Scientist: The target is Death-on-curing protein: MDEPAIQGRPYVNPPLQAVLDLHGELLAEHGGAPGIRDPGALEASLARPYQLIAYGDERLTIFDLGAAVCASVCRNHPFVDGNKRAAFVALGLVLGLNGFELDAAEREAADIILAFAAGTLTEEALRDWVANHAFDIG

The starting nanobody, numbered sequentially, is: EVQLVESGGGVVQPGGSLRLSCAASGFTFSDYQMYWYRQAAGIERELIATITPRGLTRYVDSVKGRFTISRDNSENTMYLQMNSLRAEDTGLYYCARRNFSDGLNFYWGQGTLVTVSS

The two are predicted to dock like this:
Amino acid sequence: MDEPAIQGRPYVNPPLQAVLDLHGELLAEHGGAPGIRDPGALEASLARPYQLIAYGDERLTIFDLGAAVCASVCRNHPFVDGNKRAAFVALGLVLGLNGFELDAAEREAADIILAFAAGTLTEEALRDWVANHAFDIG
Amino acid sequence: EVQLVESGGGVVQPGGSLRLSCAASGFTFSDYQMYWYRQAAGIERELIATITPRGLTRYVDSVKGRFTISRDNSENTMYLQMNSLRAEDTGLYYCARRNFSDGLNFYWGQGTLVTVSS
Repeated sequence: MDEPAIQGRPYVNPPLQAVLDLHGELLAEHGGAPGIRDPGALEASLARPYQLIAYGDERLTIFDLGAAVCASVCRNHPFVDGNKRAAFVALGLVLGLNGFELDAAEREAADIILAFAAGTLTEEALRDWVANHAFDIG
Repeated sequence: EVQLVESGGGVVQPGGSLRLSCAASGFTFSDYQMYWYRQAAGIERELIATITPRGLTRYVDSVKGRFTISRDNSENTMYLQMNSLRAEDTGLYYCARRNFSDGLNFYWGQGTLVTVSS
């Protein structure tokens, strides 16, 4: 199996267990019922970057991959509770494991994810917002 | 029309300082993350610093502690204060903004030349 790469660099996907651990921390901090409603949906959401890399062109960016994972978790609702926060965490992991950090006020990030979930923001506009609030950490 | 105009480059000795400016027009400056890039002869442009709309700053390791990026949204201007300059800082310095109408490609300024020479 070929190593996935984006823009000439190896791509590192969030491990499933990292997403589960951070989701658990989000529930402990913010409340909500624990558990995975649909484990297959979670795995499919985290597999989106590999699908995009396999069929994407040279213009594909890490911001596309982060937005796609965020969007997929929002759409597929793999957890009992905390799916929007989990989507944001997964976005942050895609960026962080691949050399970027997101800078946005917590309220602004929540509003963007809510707009996406409500259908008033496209996935491309979500990617653009990510790109406008992310920076290379070296 | 998006326009970015750099200024403030020049010739300085090692250990010296320069302040670069990027005057922006044709867009709502405060809404955009802004970037400084530089290009030494024979090398591709490299990111050196960025500043988000909220004012959070990041630097590549080679300039941390020596360079400071800032923005004045009321003047539509981004700055790069460069201190403790070294020979390897020589190059053409560009300000940049992403062009969301053209994927994630950049609008670029014309560049301003910085030469660090004894």

Colleague: All structures and binding outcomes here are computed predictions, not assay measurements.

Scientist: The first trial changes binder Leu104 to Trp in CDR3, where leucine rests against target Thr61, Phe63, Arg127 and Ala131. What happens?

Colleague: It scores far below the starting design, which remains the parent sequence. No reliable binding pose emerges; tryptophan may be too bulky for that site.

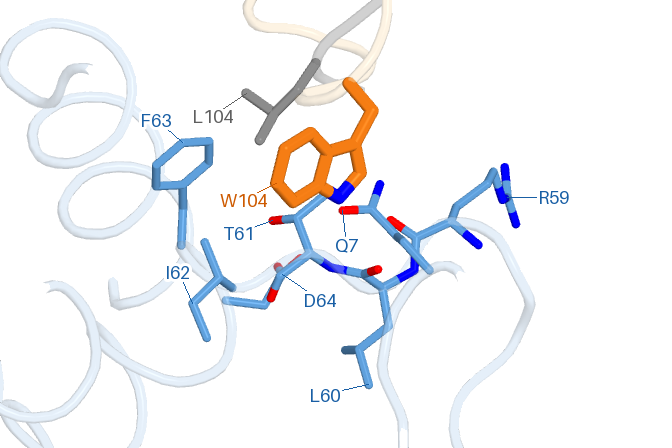
Binder Leu104 to Trp is overlaid on the earlier pose near target Thr61 and Phe63, with the old side chain gray, the new orange and target residues blue. The close-ups each come from a single predicted structure, whose polar contacts are dashed; the text follows the consensus of the predictions, so the two can differ.

Scientist: What about binder Gln33 to Lys, Leu56 to Arg and Arg98 to Pro? On the target, Gln33 hydrogen-bonds to Asn132, His133 and Ala134, Leu56 touches Asp103 and Phe135, and Arg98 meets Phe63.

Colleague: The combination ranks far lower, with no dependable pose. Proline might distort CDR3, but no substitution can be singled out.

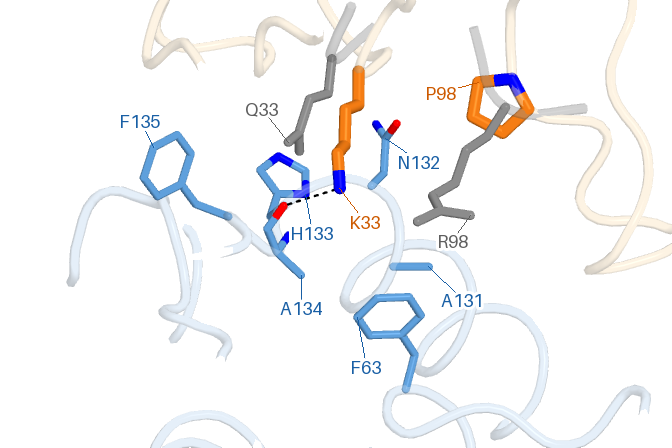
Binder Gln33 to Lys and Arg98 to Pro appear with target Phe63 and Asn132.

Scientist: And binder Tyr32 to Thr, Thr50 to Gly and Arg58 to Gly? Tyr32 grazes target Asn132, the others contact target Phe135, and Arg58 salt-bridges target Glu101.

Colleague: These are predicted to destabilize the complex greatly. The pose is uncertain, though the glycines plausibly remove packing and loosen CDR2.

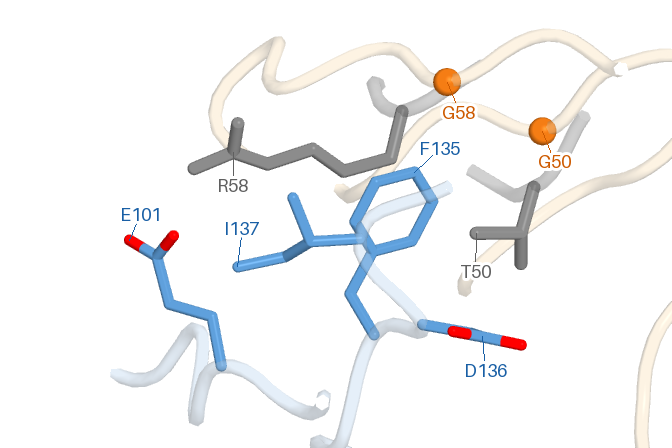
Binder Thr50 to Gly and Arg58 to Gly appear with target Glu101 and Phe135.

Scientist: Take binder Leu56 to His, Phe100 to Gly and Leu104 to Gln. Leu56 lies against target Asp103 and Phe135, Phe100 against target Asp128 and Asn132, and Leu104 in the patch around target Phe63.

Colleague: This ranks higher and becomes the parent sequence. His56 keeps both neighbors and adds a hydrogen bond to target Asp103, which leucine's side chain cannot make. Gly100 and Gln104 hardly reach the target. The pose shifts: binder Ser101 gains a backbone hydrogen bond to target Thr61, while binder Arg58 leaves target Glu101 and Phe135. Better polar pairing or a more flexible CDR3 may contribute.

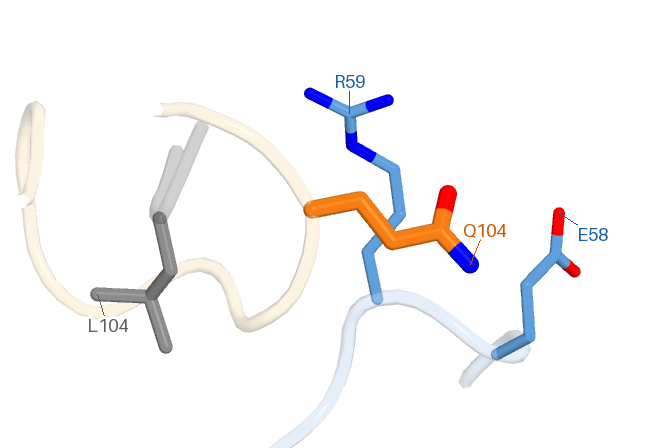
Binder Leu104 to Gln appears near target Glu58 and Arg59, with the old binder overlaid on the new pose.

Scientist: How do binder Gln33 to Leu, His56 to Arg and Arg98 to Pro fare? Their target partners include Asn132, Asp103 and Phe63, respectively.

Colleague: They score far below the parent sequence and cannot be placed reliably. Arg56 and Pro98 also featured in an earlier large drop, so either is suspect, but position 33 changes both times too.

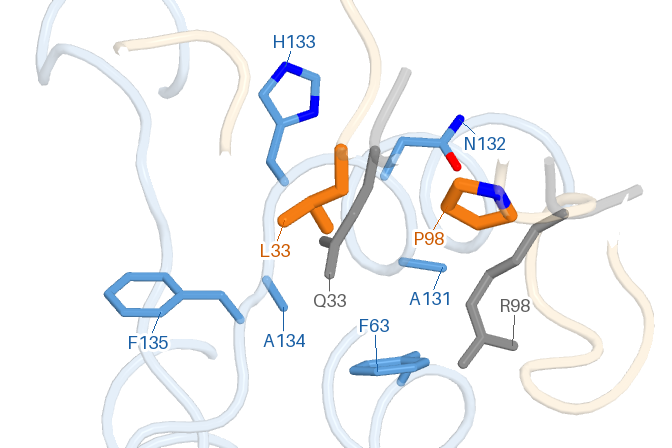
Binder Gln33 to Leu and Arg98 to Pro are drawn with target Phe63 and Asn132.

Scientist: Consider binder Gln33 to Lys, Thr52 to Tyr and Asn105 to Phe. Gln33 contacts target Asn132, Thr52 hydrogen-bonds to target Asp103 and touches Phe135, and Asn105 skims target Arg59.

Colleague: That ranks much lower. Lys33 gains a salt bridge to target Glu3, but Tyr52 keeps only Phe135, and Phe105 stays peripheral. Contacts with target Phe63 and Thr61 also disappear, so the losses may outweigh the new charge pair.

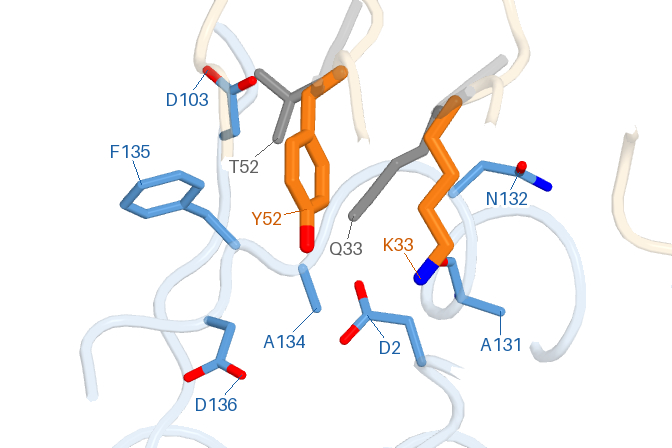
Binder Gln33 to Lys and Thr52 to Tyr appear with target Asp103, Asn132 and Phe135.

Scientist: What of binder Thr52 to Trp alone, at that same contact with target Asp103 and Phe135?

Colleague: It ranks about level and is not kept. Tryptophan lies along target His133, Ala134 and Phe135 and hydrogen-bonds to the Ala134 backbone. The gains seem to offset losing threonine's bond to Asp103 and contacts elsewhere with target Phe63 and Thr61.

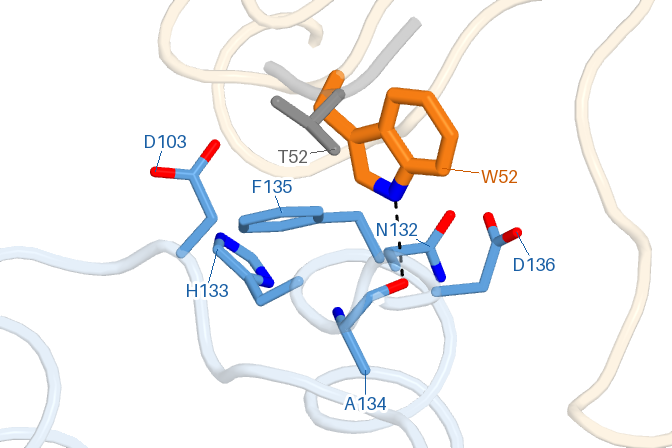
Binder Thr52 to Trp appears with target Asp103, His133, Ala134 and Phe135.

Scientist: Binder Arg54 salt-bridges target Asp103 and touches target Ala104. What does Arg54 to Tyr do?

Colleague: It is predicted to destabilize the complex severely, leaving no trustworthy pose. Neutral tyrosine cannot form that salt bridge, which suggests the positive charge matters.

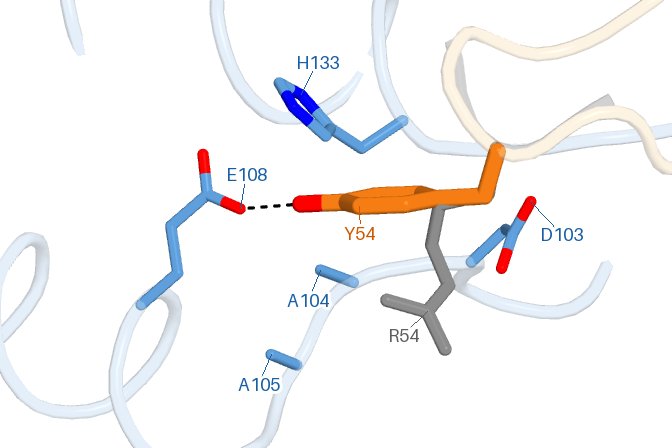
Binder Arg54 to Tyr is drawn with target Asp103, Ala104 and Ala105.

Scientist: And binder Arg98 to Val with Gly103 to Ser? The arginine leans on target Phe63, while the glycine brushes target Arg59 and Thr61.

Colleague: The pair scores far below the parent sequence, with its placement unresolved. Valine may be too short to reach Phe63, or serine may restrict the loop.

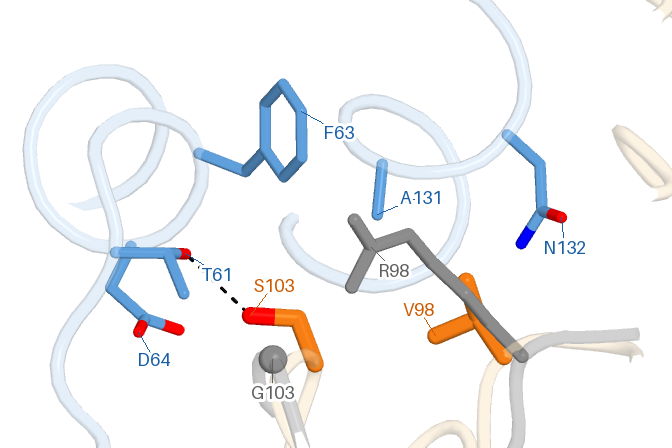
Binder Arg98 to Val and Gly103 to Ser appear with target Thr61 and Phe63.

Scientist: This trial combines binder Gln33 to Glu, Arg58 to Lys and Asp102 to Arg. Gln33 contacts target Asn132, while Arg58 and Asp102 salt-bridge target Asp136 and Arg59, respectively.

Colleague: The ranking is about unchanged, so the parent sequence stays. Glu33 retains the backbone hydrogen bond to Asn132, and Lys58 the salt bridge. Arg102 pairs with target Asp57 and Asp64 but approaches target Arg59 and Arg127, so attraction and repulsion may cancel.

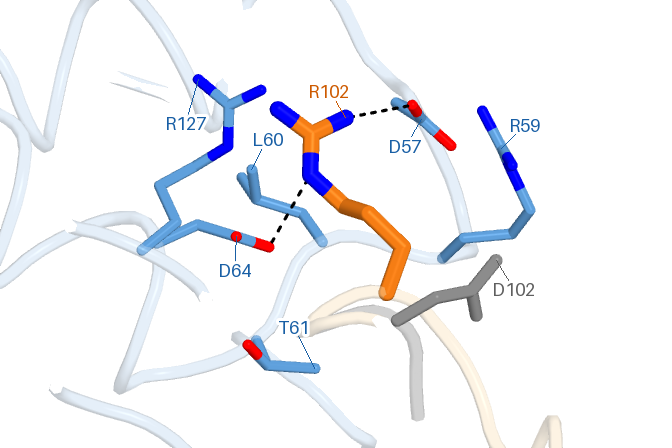
Binder Asp102 to Arg appears among target Asp57, Arg59, Asp64 and Arg127.

Scientist: How about binder Gly103 to His, where glycine only grazes target Arg59 and Thr61?

Colleague: It scores about the same and is not carried forward. Histidine contacts target Gln7, Arg59 and Thr61, hydrogen-bonding to Gln7 and the target's Glu58 backbone. These added contacts do not explain the flat result.

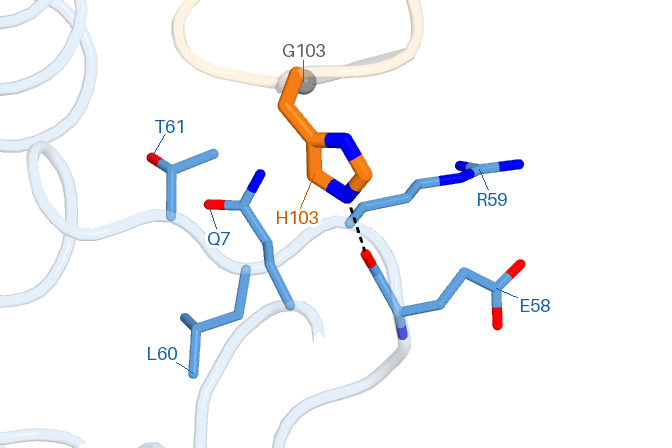
Binder Gly103 to His appears with target Gln7, Glu58, Arg59 and Thr61.

Scientist: Binder Gln104 lightly touches target Glu58 and Arg59, and binder Asn105 skims Arg59. What follows from Gln104 to Leu with Asn105 to Asp?

Colleague: The pair scores above the parent sequence and replaces it. Leucine settles against Glu58 and Arg59, different partners from those it starts with, while Asp105 still hardly touches Arg59. Nonpolar packing along those side chains or longer-range charge attraction could be responsible.

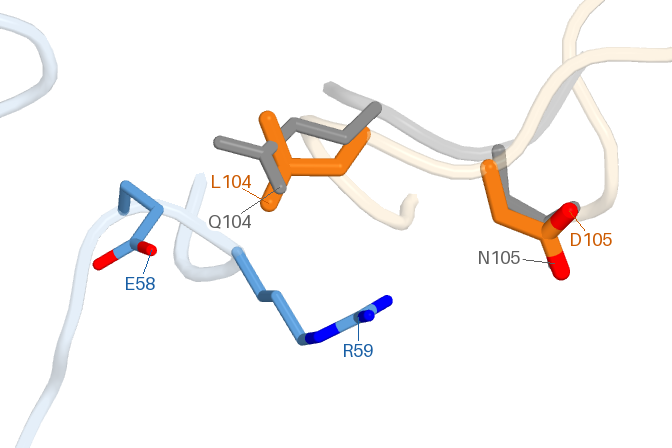
Binder Gln104 to Leu and Asn105 to Asp appear with target Glu58 and Arg59.

Scientist: What about binder Asp31 to Trp, Pro53 to Gly and Arg58 to Gly? The first two make glancing contact around target Asn132 and His133, and Arg58 salt-bridges target Asp136.

Colleague: They rank far lower, without a credible pose. Added bulk, a looser CDR2 and the missing charge are all possible causes.

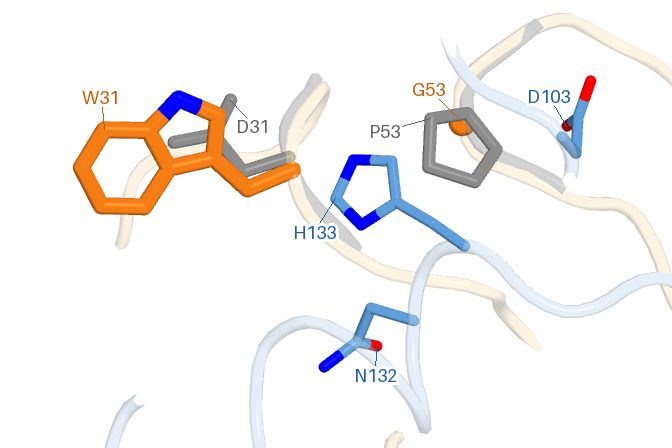
Binder Asp31 to Trp and Pro53 to Gly are overlaid on the earlier pose near target Asp103, Asn132 and His133.

Scientist: Binder Gly103 now shares a backbone-to-backbone hydrogen bond with target Arg59. How does Gly103 to Arg fare?

Colleague: It is predicted to stabilize the complex and is carried forward. Arginine keeps that bond, lies against target Gln7, Arg59 and Thr61, and hydrogen-bonds to the target's Glu58 backbone. Histidine makes similar contacts without benefit, so arginine's reach and flexibility may matter, or the changed neighbors at binder positions 104 and 105.

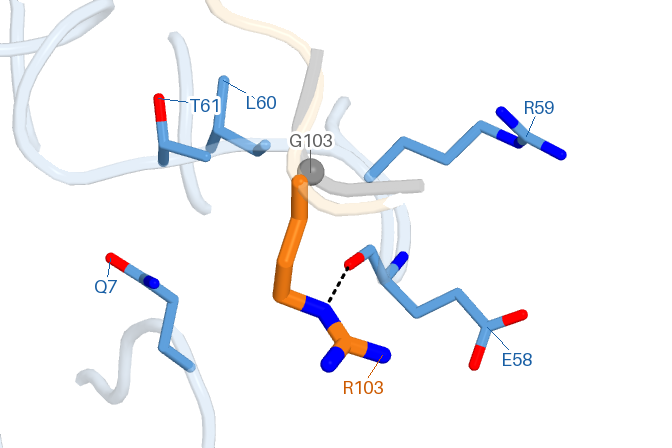
Binder Gly103 to Arg appears with target Gln7, Glu58, Arg59 and Thr61.

Scientist: And binder Arg54 to His, Arg58 to Phe and Ser101 to Gln? The arginines salt-bridge target Asp103 and Asp136, while Ser101 hydrogen-bonds to target Thr61 and Asp64 and touches Arg127.

Colleague: This scores far below the parent sequence, and no clear pose emerges. Removing both positive charges probably hurts, though glutamine could also crowd serine's site.

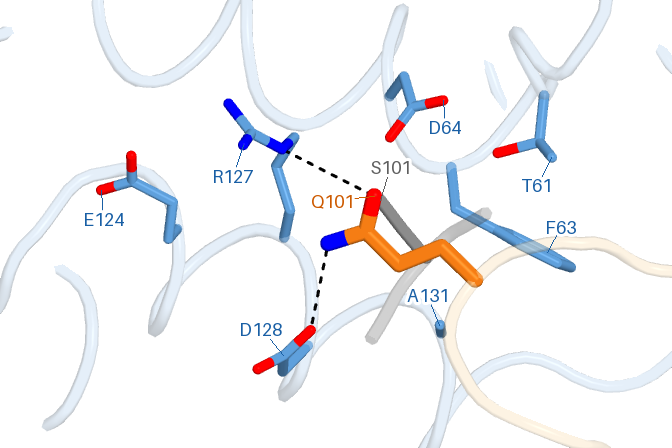
Binder Ser101 to Gln appears with target Thr61, Asp64 and Arg127.

Scientist: Which design is best overall?

Colleague: The one carrying Leu56 to His, Phe100 to Gly, Gly103 to Arg and Asn105 to Asp ranks far higher than the start, with a confidently modelled interface: EVQLVESGGGVVQPGGSLRLSCAASGFTFSDYQMYWYRQAAGIERELIATITPRGHTRYVDSVKGRFTISRDNSENTMYLQMNSLRAEDTGLYYCARRNGSDRLDFYWGQGTLVTVSS

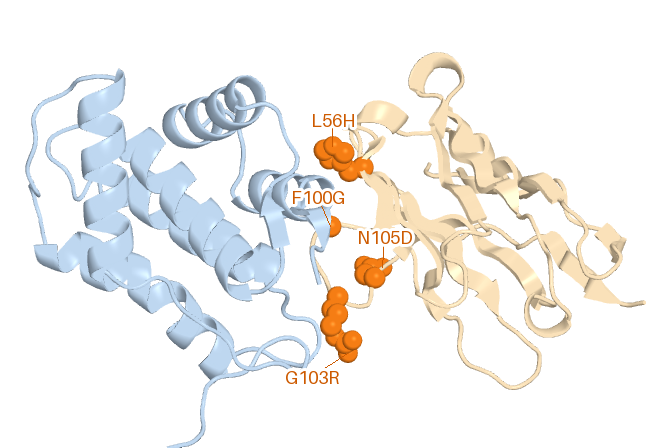
The whole final complex shows the target pale blue, the binder pale orange and side chains differing from the start as orange spheres.

Scientist: So what does this target want from a binder?

Colleague: The predictions favor positive side chains at binder positions 54 and 58, facing target Asp103 and Asp136, with the clearest evidence for Arg54. They also favor hydrogen-bonding residues at 52 and 56 that reach target Asp103 while resting on Phe135. Binder Gln33 holds target Asn132, and glutamate appears tolerable there.

In CDR3, the favored pattern is long Arg98 against target Phe63, flexible Gly100, small polar Ser101 beside target Thr61 and Asp64, and Asp102, Arg103 and nonpolar Leu104 around target Arg59.

The predictions argue against tyrosine at binder position 54 and, in the starting pose, tryptophan at 104. Lysine or leucine at 33, arginine at 56, proline or valine at 98 and new glycines in CDR2 also look unfavorable, although they appear only alongside other substitutions.